Student: What is the target, and where does the binder sit?

Tutor: It is a bacterial alanine–tRNA ligase from Pseudomonadota, possibly a single domain. The site spans strands and neighbouring helices, with nonpolar and acidic side chains.

Student: The target sequence is: MRHCEAHVIRADSNGLLLDQTVFYPRGGGQAGDTGYLILDDGTRLRIADTRLAIFDGAGPDEALHIPDQDQDSVLERFVVGQRVHAQIDWERRYRHMRLHTAAHLLCSIVPFPIDGCSITAEHARLDFVTTDTLSRDSINAALAELVEKGAMVSTSTMSDETFEANAELVRTMNVKPPAGTGRVRLVIIDGTDLQPCGGTHVASTSEVGVVRVAKMEKKTARTRRVVLALD

The starting nanobody, numbered sequentially rather than by an antibody scheme, is: QVQLQESGGGLVQAGGSLRLSCAASGSDFYIIAMGWYRQAPGKQRELLASIIGQPRINYADSVKDRFTISRDNAKNTVYLQINSLKPEDTAVYYCNSLGEDKKRELDFYWGQGTQVTVSS

Predicted structure:
Amino acid sequence: MRHCEAHVIRADSNGLLLDQTVFYPRGGGQAGDTGYLILDDGTRLRIADTRLAIFDGAGPDEALHIPDQDQDSVLERFVVGQRVHAQIDWERRYRHMRLHTAAHLLCSIVPFPIDGCSITAEHARLDFVTTDTLSRDSINAALAELVEKGAMVSTSTMSDETFEANAELVRTMNVKPPAGTGRVRLVIIDGTDLQPCGGTHVASTSEVGVVRVAKMEKKTARTRRVVLALD
Amino acid sequence: QVQLQESGGGLVQAGGSLRLSCAASGSDFYIIAMGWYRQAPGKQRELLASIIGQPRINYADSVKDRFTISRDNAKNTVYLQINSLKPEDTAVYYCNSLGEDKKRELDFYWGQGTQVTVSS
């Protein structure tokens, strides 16, 4: 989904809430979407960021659409009840999807827990908890093989209760599930990987395209950083 | 509906080997992950090995030098090769599967178990 019709349900100095949205709010290491809210007459409000709403009265997954600077006169037209066309920057979002899926492939290759993760349109950065030396050439070769495999990427859910009662089979060393939601969303890379994840992904590993280690570094004695980039 | 059937257990002398099999059958079911557990009398059930596919294979530290899990996707069958068996390996061995049905519902399925008895 690249765009949707919506209505403004709240607008203030912090940003806008909509009754529905295609904008991904920053979370799980993945950057929030950018894009536009567009009036029927074609007037556009630039959205520079999207975050989870954290103020009193916000719903658990409500997305706060944050306008870019210097739009005060345009912003005045976005009042409660106003109909808008919400449109994300698709090329940017698709790079998030490619890099987020590549990050999951990297987790299947490097069998250590993750201490940090960042997915932007330019890079996927993962910090692995290990003292082992990681090989750039080995990782690049394994990534290329997994991309060529073209495995299906899909999502499914189960209750927290079902997950906790049976988690040993699906537990990975890399990612802990989000707490307290009642449901666990799982991203499945067929025959390759299974992780709790709320982010956006491509539908096939072949859509990742050419991906390589752009940088590797020893962050601390016990942390190894791997940065992936697309070509 | 999915059914899991373990086989290959039995009585073996210490130092011996067995190959356990777990065949999955049923229509409209997609197997995402499979694993092997064991439960000795008076003990809690213990995860031994799991497989999603390669490279994602995991072993419990207690068995990683002696046990090997593998999967034949064409037959919907997972295997556990258990070598250098010791009397403390005596237990009922269970197969477990995470699968997705035609309604996109994830669930866990268990076999009925196969007994492995290791004599000294």

How certain are the results?

Tutor: Structures and binding effects alike are computed, and would need testing in the laboratory.

Student: What about phenylalanine in place of binder Ile32 and leucine in place of Phe108?

Tutor: Ile32, in CDR1, touches target Ile188 and Leu194. Phe108, in CDR3, lies against target Met158, Thr162, Asn166, Leu169 and Val170. The candidate ranks far lower, with no reliable placement. Either size change could spoil a nonpolar fit.

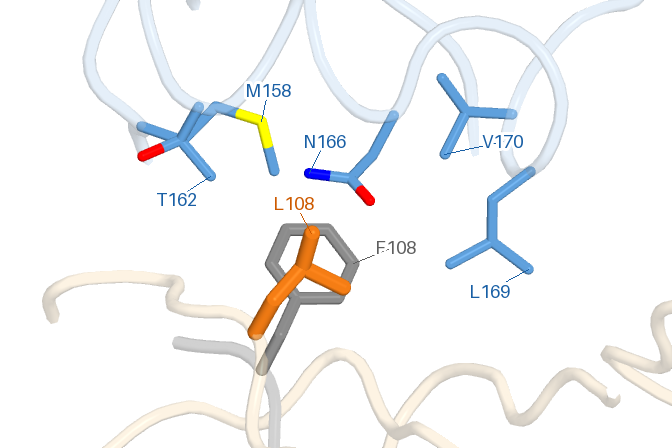
Leucine in place of Phe108 near target Met158 and Leu169, with the old side chain gray, the new orange and the target blue. Only one of the repeated predictions is pictured each time, with dashes for its possible hydrogen bonds; the discussion ignores those that don't recur across predictions.

Student: And arginine in place of Pro55, with tyrosine in place of Asn58?

Tutor: In CDR2, Pro55 touches target Ser108, while Asn58 has no lasting partner. Predicted binding is stronger, so this becomes the working design. Arg55 forms a salt bridge with target Glu145, the likelier contribution since Tyr58 finds no partner, though neither substitution appears alone.

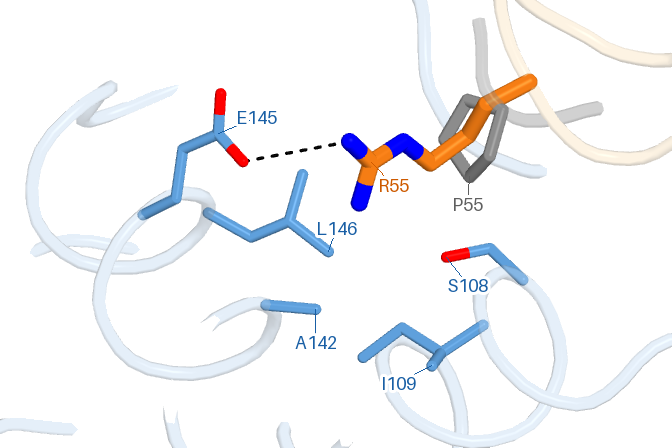
Arginine in place of Pro55, near target Ser108 and Glu145.

Student: What if arginine goes in place of both Leu106 and Phe108?

Tutor: Leu106 covers target Ser156, Met158, Leu186 and Ile188, adjoining Phe108's patch. This candidate is predicted to bind much more weakly and cannot be placed confidently. Burying two charges against largely nonpolar surface is probably costly.

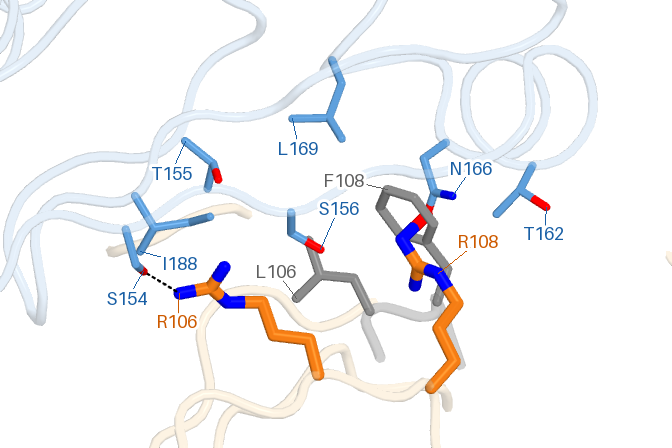
Arginine in place of Leu106 and Phe108, near target Ser156, Leu169 and Ile188.

Student: How about alanine in place of Arg56, valine in place of Ile57 and leucine in place of Phe108?

Tutor: Arg56 touches target Ser108 and Thr172 and pairs with Asp193. Ile57 grazes target Pro111, and Phe108 covers its patch. The candidate ranks lower. Val57 gains a backbone hydrogen bond to target Arg171, but Ala56 loses the salt bridge and Leu108 keeps only Asn166. Either loss could matter.

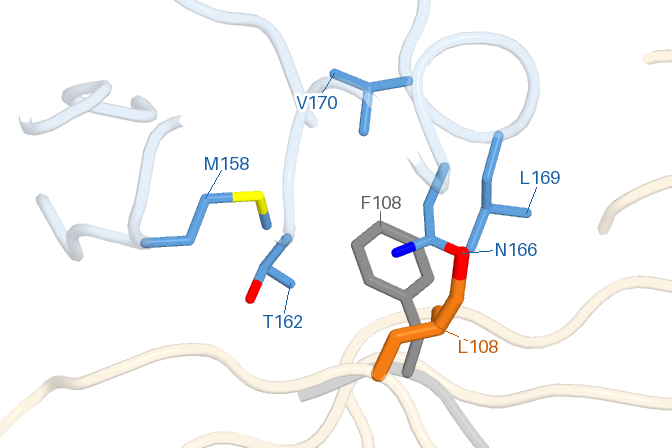
Leucine in place of Phe108, beside target Met158, Asn166 and Leu169.

Student: And asparagine in place of Tyr30, leucine in place of Ala33 and lysine in place of Arg56?

Tutor: Tyr30 skims target Gly191, Ala33 touches target Leu169, and Arg56 pairs with target Asp193. This is a better predicted binder, and all three substitutions stay. Lys56 preserves the salt bridge and hydrogen-bonds to target Asn174, while Asn30 and Leu33 make only light contact. Lysine may suit this polar spot, but its share is uncertain.

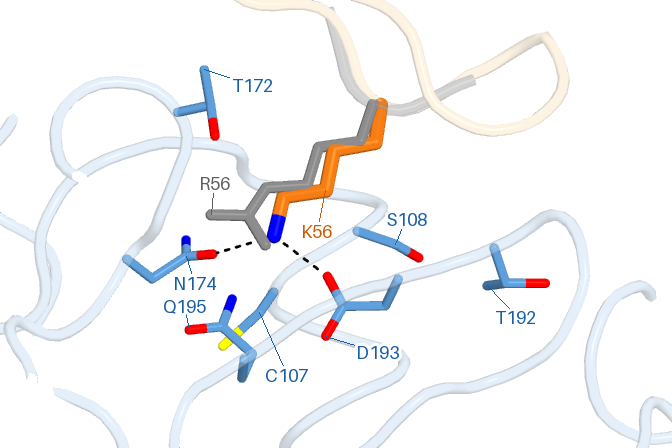
Lysine in place of Arg56, near target Asn174 and Asp193.

Student: What about proline in place of Gly53 and tyrosine in place of Phe108?

Tutor: Gly53 brushes target Gly191, and Phe108 rests on the Met158 and Leu169 patch. Predicted binding is far weaker. Both replacements keep those contacts, so the contacts explain little. Proline might strain the loop, or the hydroxyl might be awkward to bury.

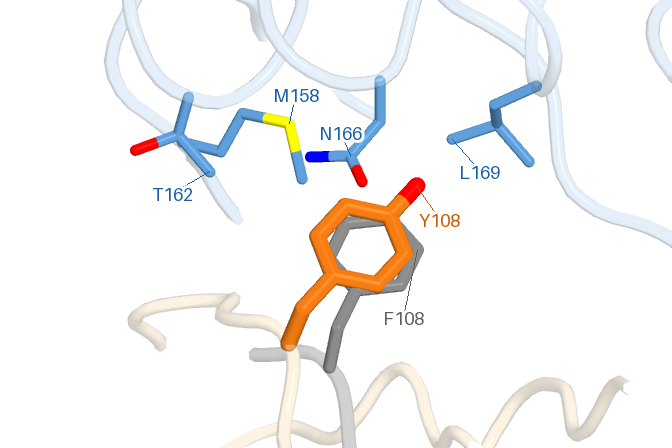
Tyrosine in place of Phe108, beside target Met158 and Leu169.

Student: And tyrosine in place of Asn30, with isoleucine in place of Lys56?

Tutor: Asn30 grazes target Asp190, while Lys56 engages target Ser108, Asn174 and Asp193. The candidate is a poorer predicted binder. Tyr30 hydrogen-bonds to Asp190, but Ile56 has no lasting contact and binder Arg55 leaves Glu145. Losing both salt bridges probably outweighs the gain.

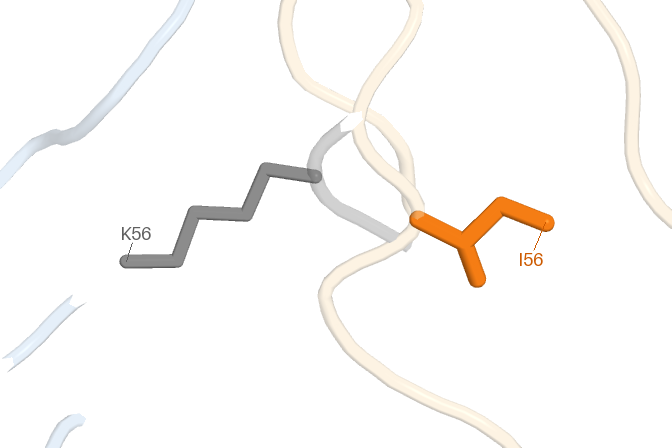
Isoleucine in place of Lys56, with the old binder overlaid on the new arrangement and no target residue near enough to draw.

Student: What does valine in place of Ile52 do alongside tyrosine in place of Phe108?

Tutor: Ile52 lies against target Thr192, Asp193 and Leu194, and Phe108 against its usual patch. The candidate ranks far lower, without a dependable placement. Tyr108 recurs in a large drop, which casts suspicion on its hydroxyl, although the shorter valine may contribute.

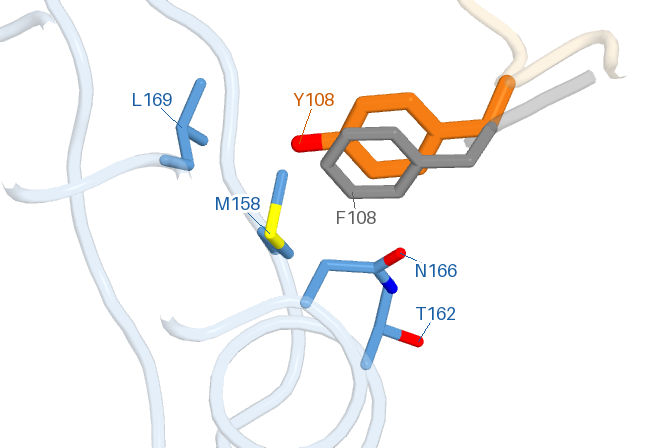
Tyrosine in place of Phe108, overlaid on the earlier design's arrangement near target Met158 and Leu169.

Student: How about threonine in place of Met34 and serine in place of Gly53?

Tutor: Met34 has no regular target contact, and Gly53 just reaches target Gly191. The candidate is predicted to bind more tightly and becomes the working design. Ser53 settles against target Thr192, Thr34 brushes target Leu169, and binder Ser50 gains a hydrogen bond to target Thr172. Together they may seat CDR2 better.

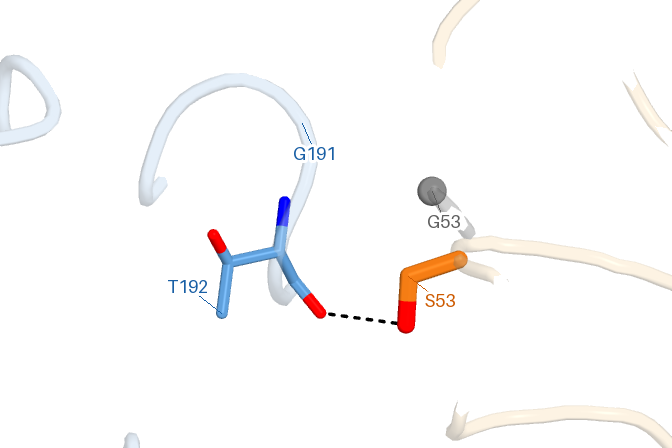
Serine in place of Gly53, beside target Gly191 and Thr192.

Student: And glutamate in place of Tyr58, arginine in place of Leu106 and leucine in place of Asp107?

Tutor: Tyr58 now touches target Thr172, Leu106 covers its strand patch, and Asp107 grazes target Thr162. Predicted binding is much weaker. Glu58 keeps Thr172 and Leu107 finds no partner. Arg106 gains hydrogen bonds but gives up target Met158 and Leu186, suggesting that polar bonds cannot replace this packing.

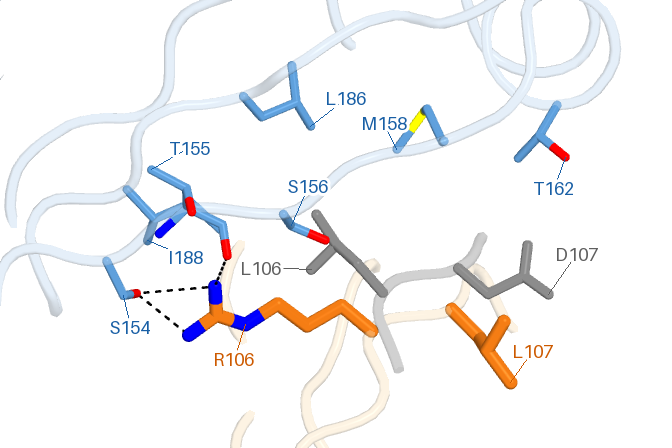
Arginine in place of Leu106 and leucine in place of Asp107, near target Ser156, Met158 and Leu186.

Student: What about lysine in place of Ile32 and glutamate in place of Ser53?

Tutor: Ile32 touches target Ile188 and Leu194, and Ser53 touches target Thr192. The ranking is essentially unchanged, so neither is kept. Lys32 pairs with target Asp190 and Glu53 hydrogen-bonds to the target's Gly191 backbone. These gains may offset lost nonpolar contacts and the lost Glu145 bridge.

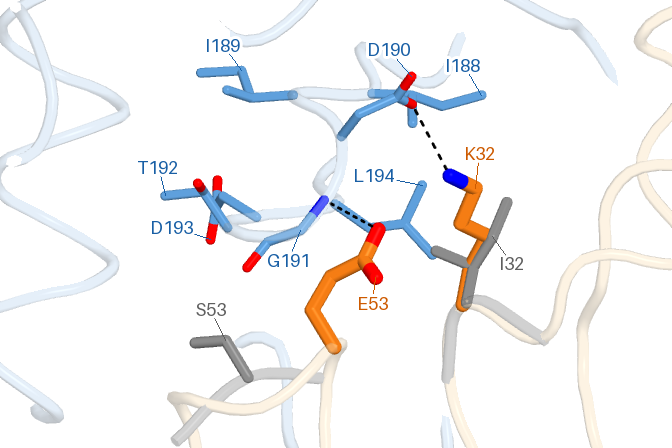
Lysine in place of Ile32 and glutamate in place of Ser53, near target Asp190 and Gly191.

Student: And leucine in place of Ile52, tyrosine in place of Glu100 and serine in place of Asp107?

Tutor: Ile52 meets target Met173, Thr192 and Asp193; the other two skim target Ile188 and Thr162, respectively. Predicted binding is about the same, and the working design stands. Leu52 retains Met173 and Asp193 while the others remain peripheral, which may explain the tolerance.

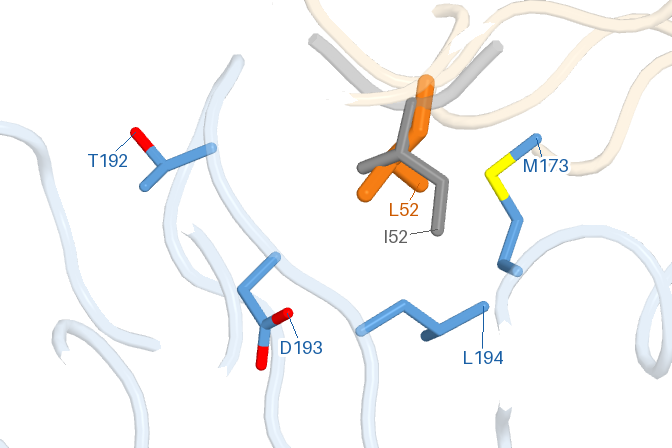
Leucine in place of Ile52, near target Met173 and Asp193.

Student: What if lysine goes in place of both Arg55 and Leu98?

Tutor: Arg55 touches target Ile109 and Ala142 and pairs with Glu145; Leu98 touches target Leu194. This is a far poorer predicted binder. Lys55 hardly reaches Glu145. Lys98 hydrogen-bonds to target Ser156 and meets Met158, while binder Leu106 loses both, along with Leu186. The new charge may disrupt CDR3's packing.

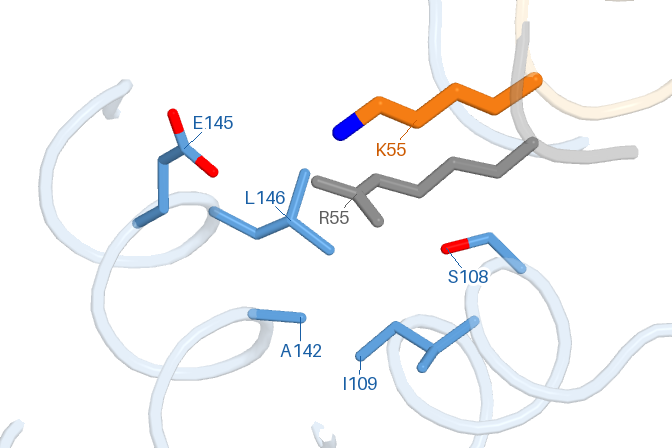
Lysine in place of Arg55, near target Ser108 and Glu145.

Student: How about leucine in place of Ile32 and isoleucine in place of Glu100?

Tutor: Ile32 rests on target Ile188 and Leu194, and Glu100 grazes Ile188. The candidate ranks higher, and both substitutions carry forward. Leu32 keeps the same partners, Ile100 brushes target Ser156 and Ile188, and binder Arg104 gains hydrogen bonds to target Ser154 and Thr155. Removing a charge beside nonpolar surface may help.

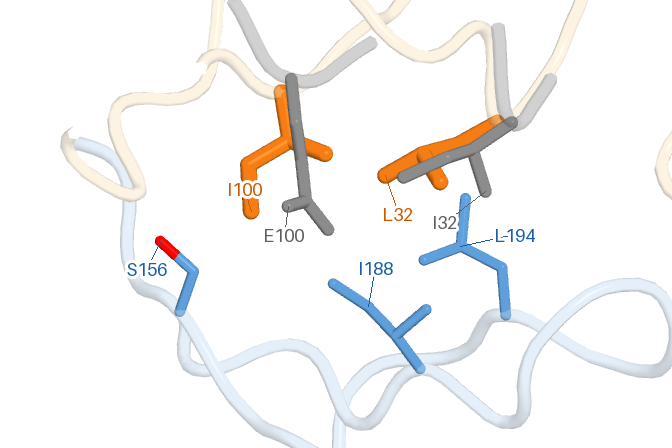
Leucine in place of Ile32 and isoleucine in place of Glu100, near target Ser156, Ile188 and Leu194.

Student: And asparagine in place of Ser53, with isoleucine in place of Leu106?

Tutor: Ser53 touches target Thr192 and hydrogen-bonds to its backbone. Leu106 covers target Ser156, Thr157, Met158 and Leu186. The candidate is predicted to bind more weakly. Ile106 keeps those partners, but Asn53 retains only the hydrogen bond, and the Glu145 bridge disappears. A shifted CDR2 may be responsible.

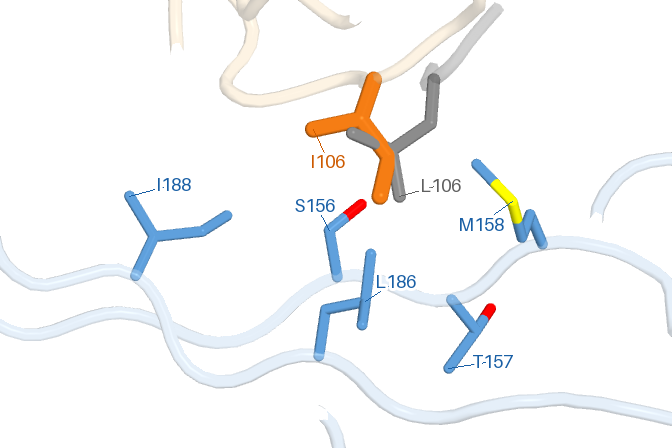
Isoleucine in place of Leu106, beside target Ser156, Met158 and Leu186.

Student: Which design is best overall?

Tutor: The working design with Leu32 and Ile100, which ranks far higher than the start: QVQLQESGGGLVQAGGSLRLSCAASGSDFNILLTGWYRQAPGKQRELLASIISQRKIYYADSVKDRFTISRDNAKNTVYLQINSLKPEDTAVYYCNSLGIDKKRELDFYWGQGTQVTVSS

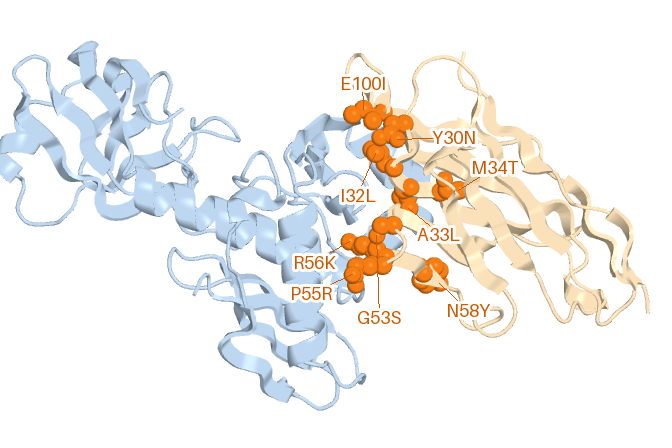
The final complex, with the target pale blue, the binder pale orange and side chains differing from the start as orange spheres.

Student: So what does this target want?

Tutor: The predictions favor nonpolar side chains against the target's Met158, Leu169, Leu186 and Leu194: binder Phe108, Leu106 and Leu98, supported by aliphatic residues at 32 and 52. They also favor Arg55 facing target Glu145, a positive residue at 56 facing target Asp193, a small serine at 53 against target Thr192, and Arg104 hydrogen-bonding along the target strand.

They disfavor replacing Phe108, putting charge at 98 or 106, and removing it at 56. Since substitutions always come in groups, each preference remains an inference.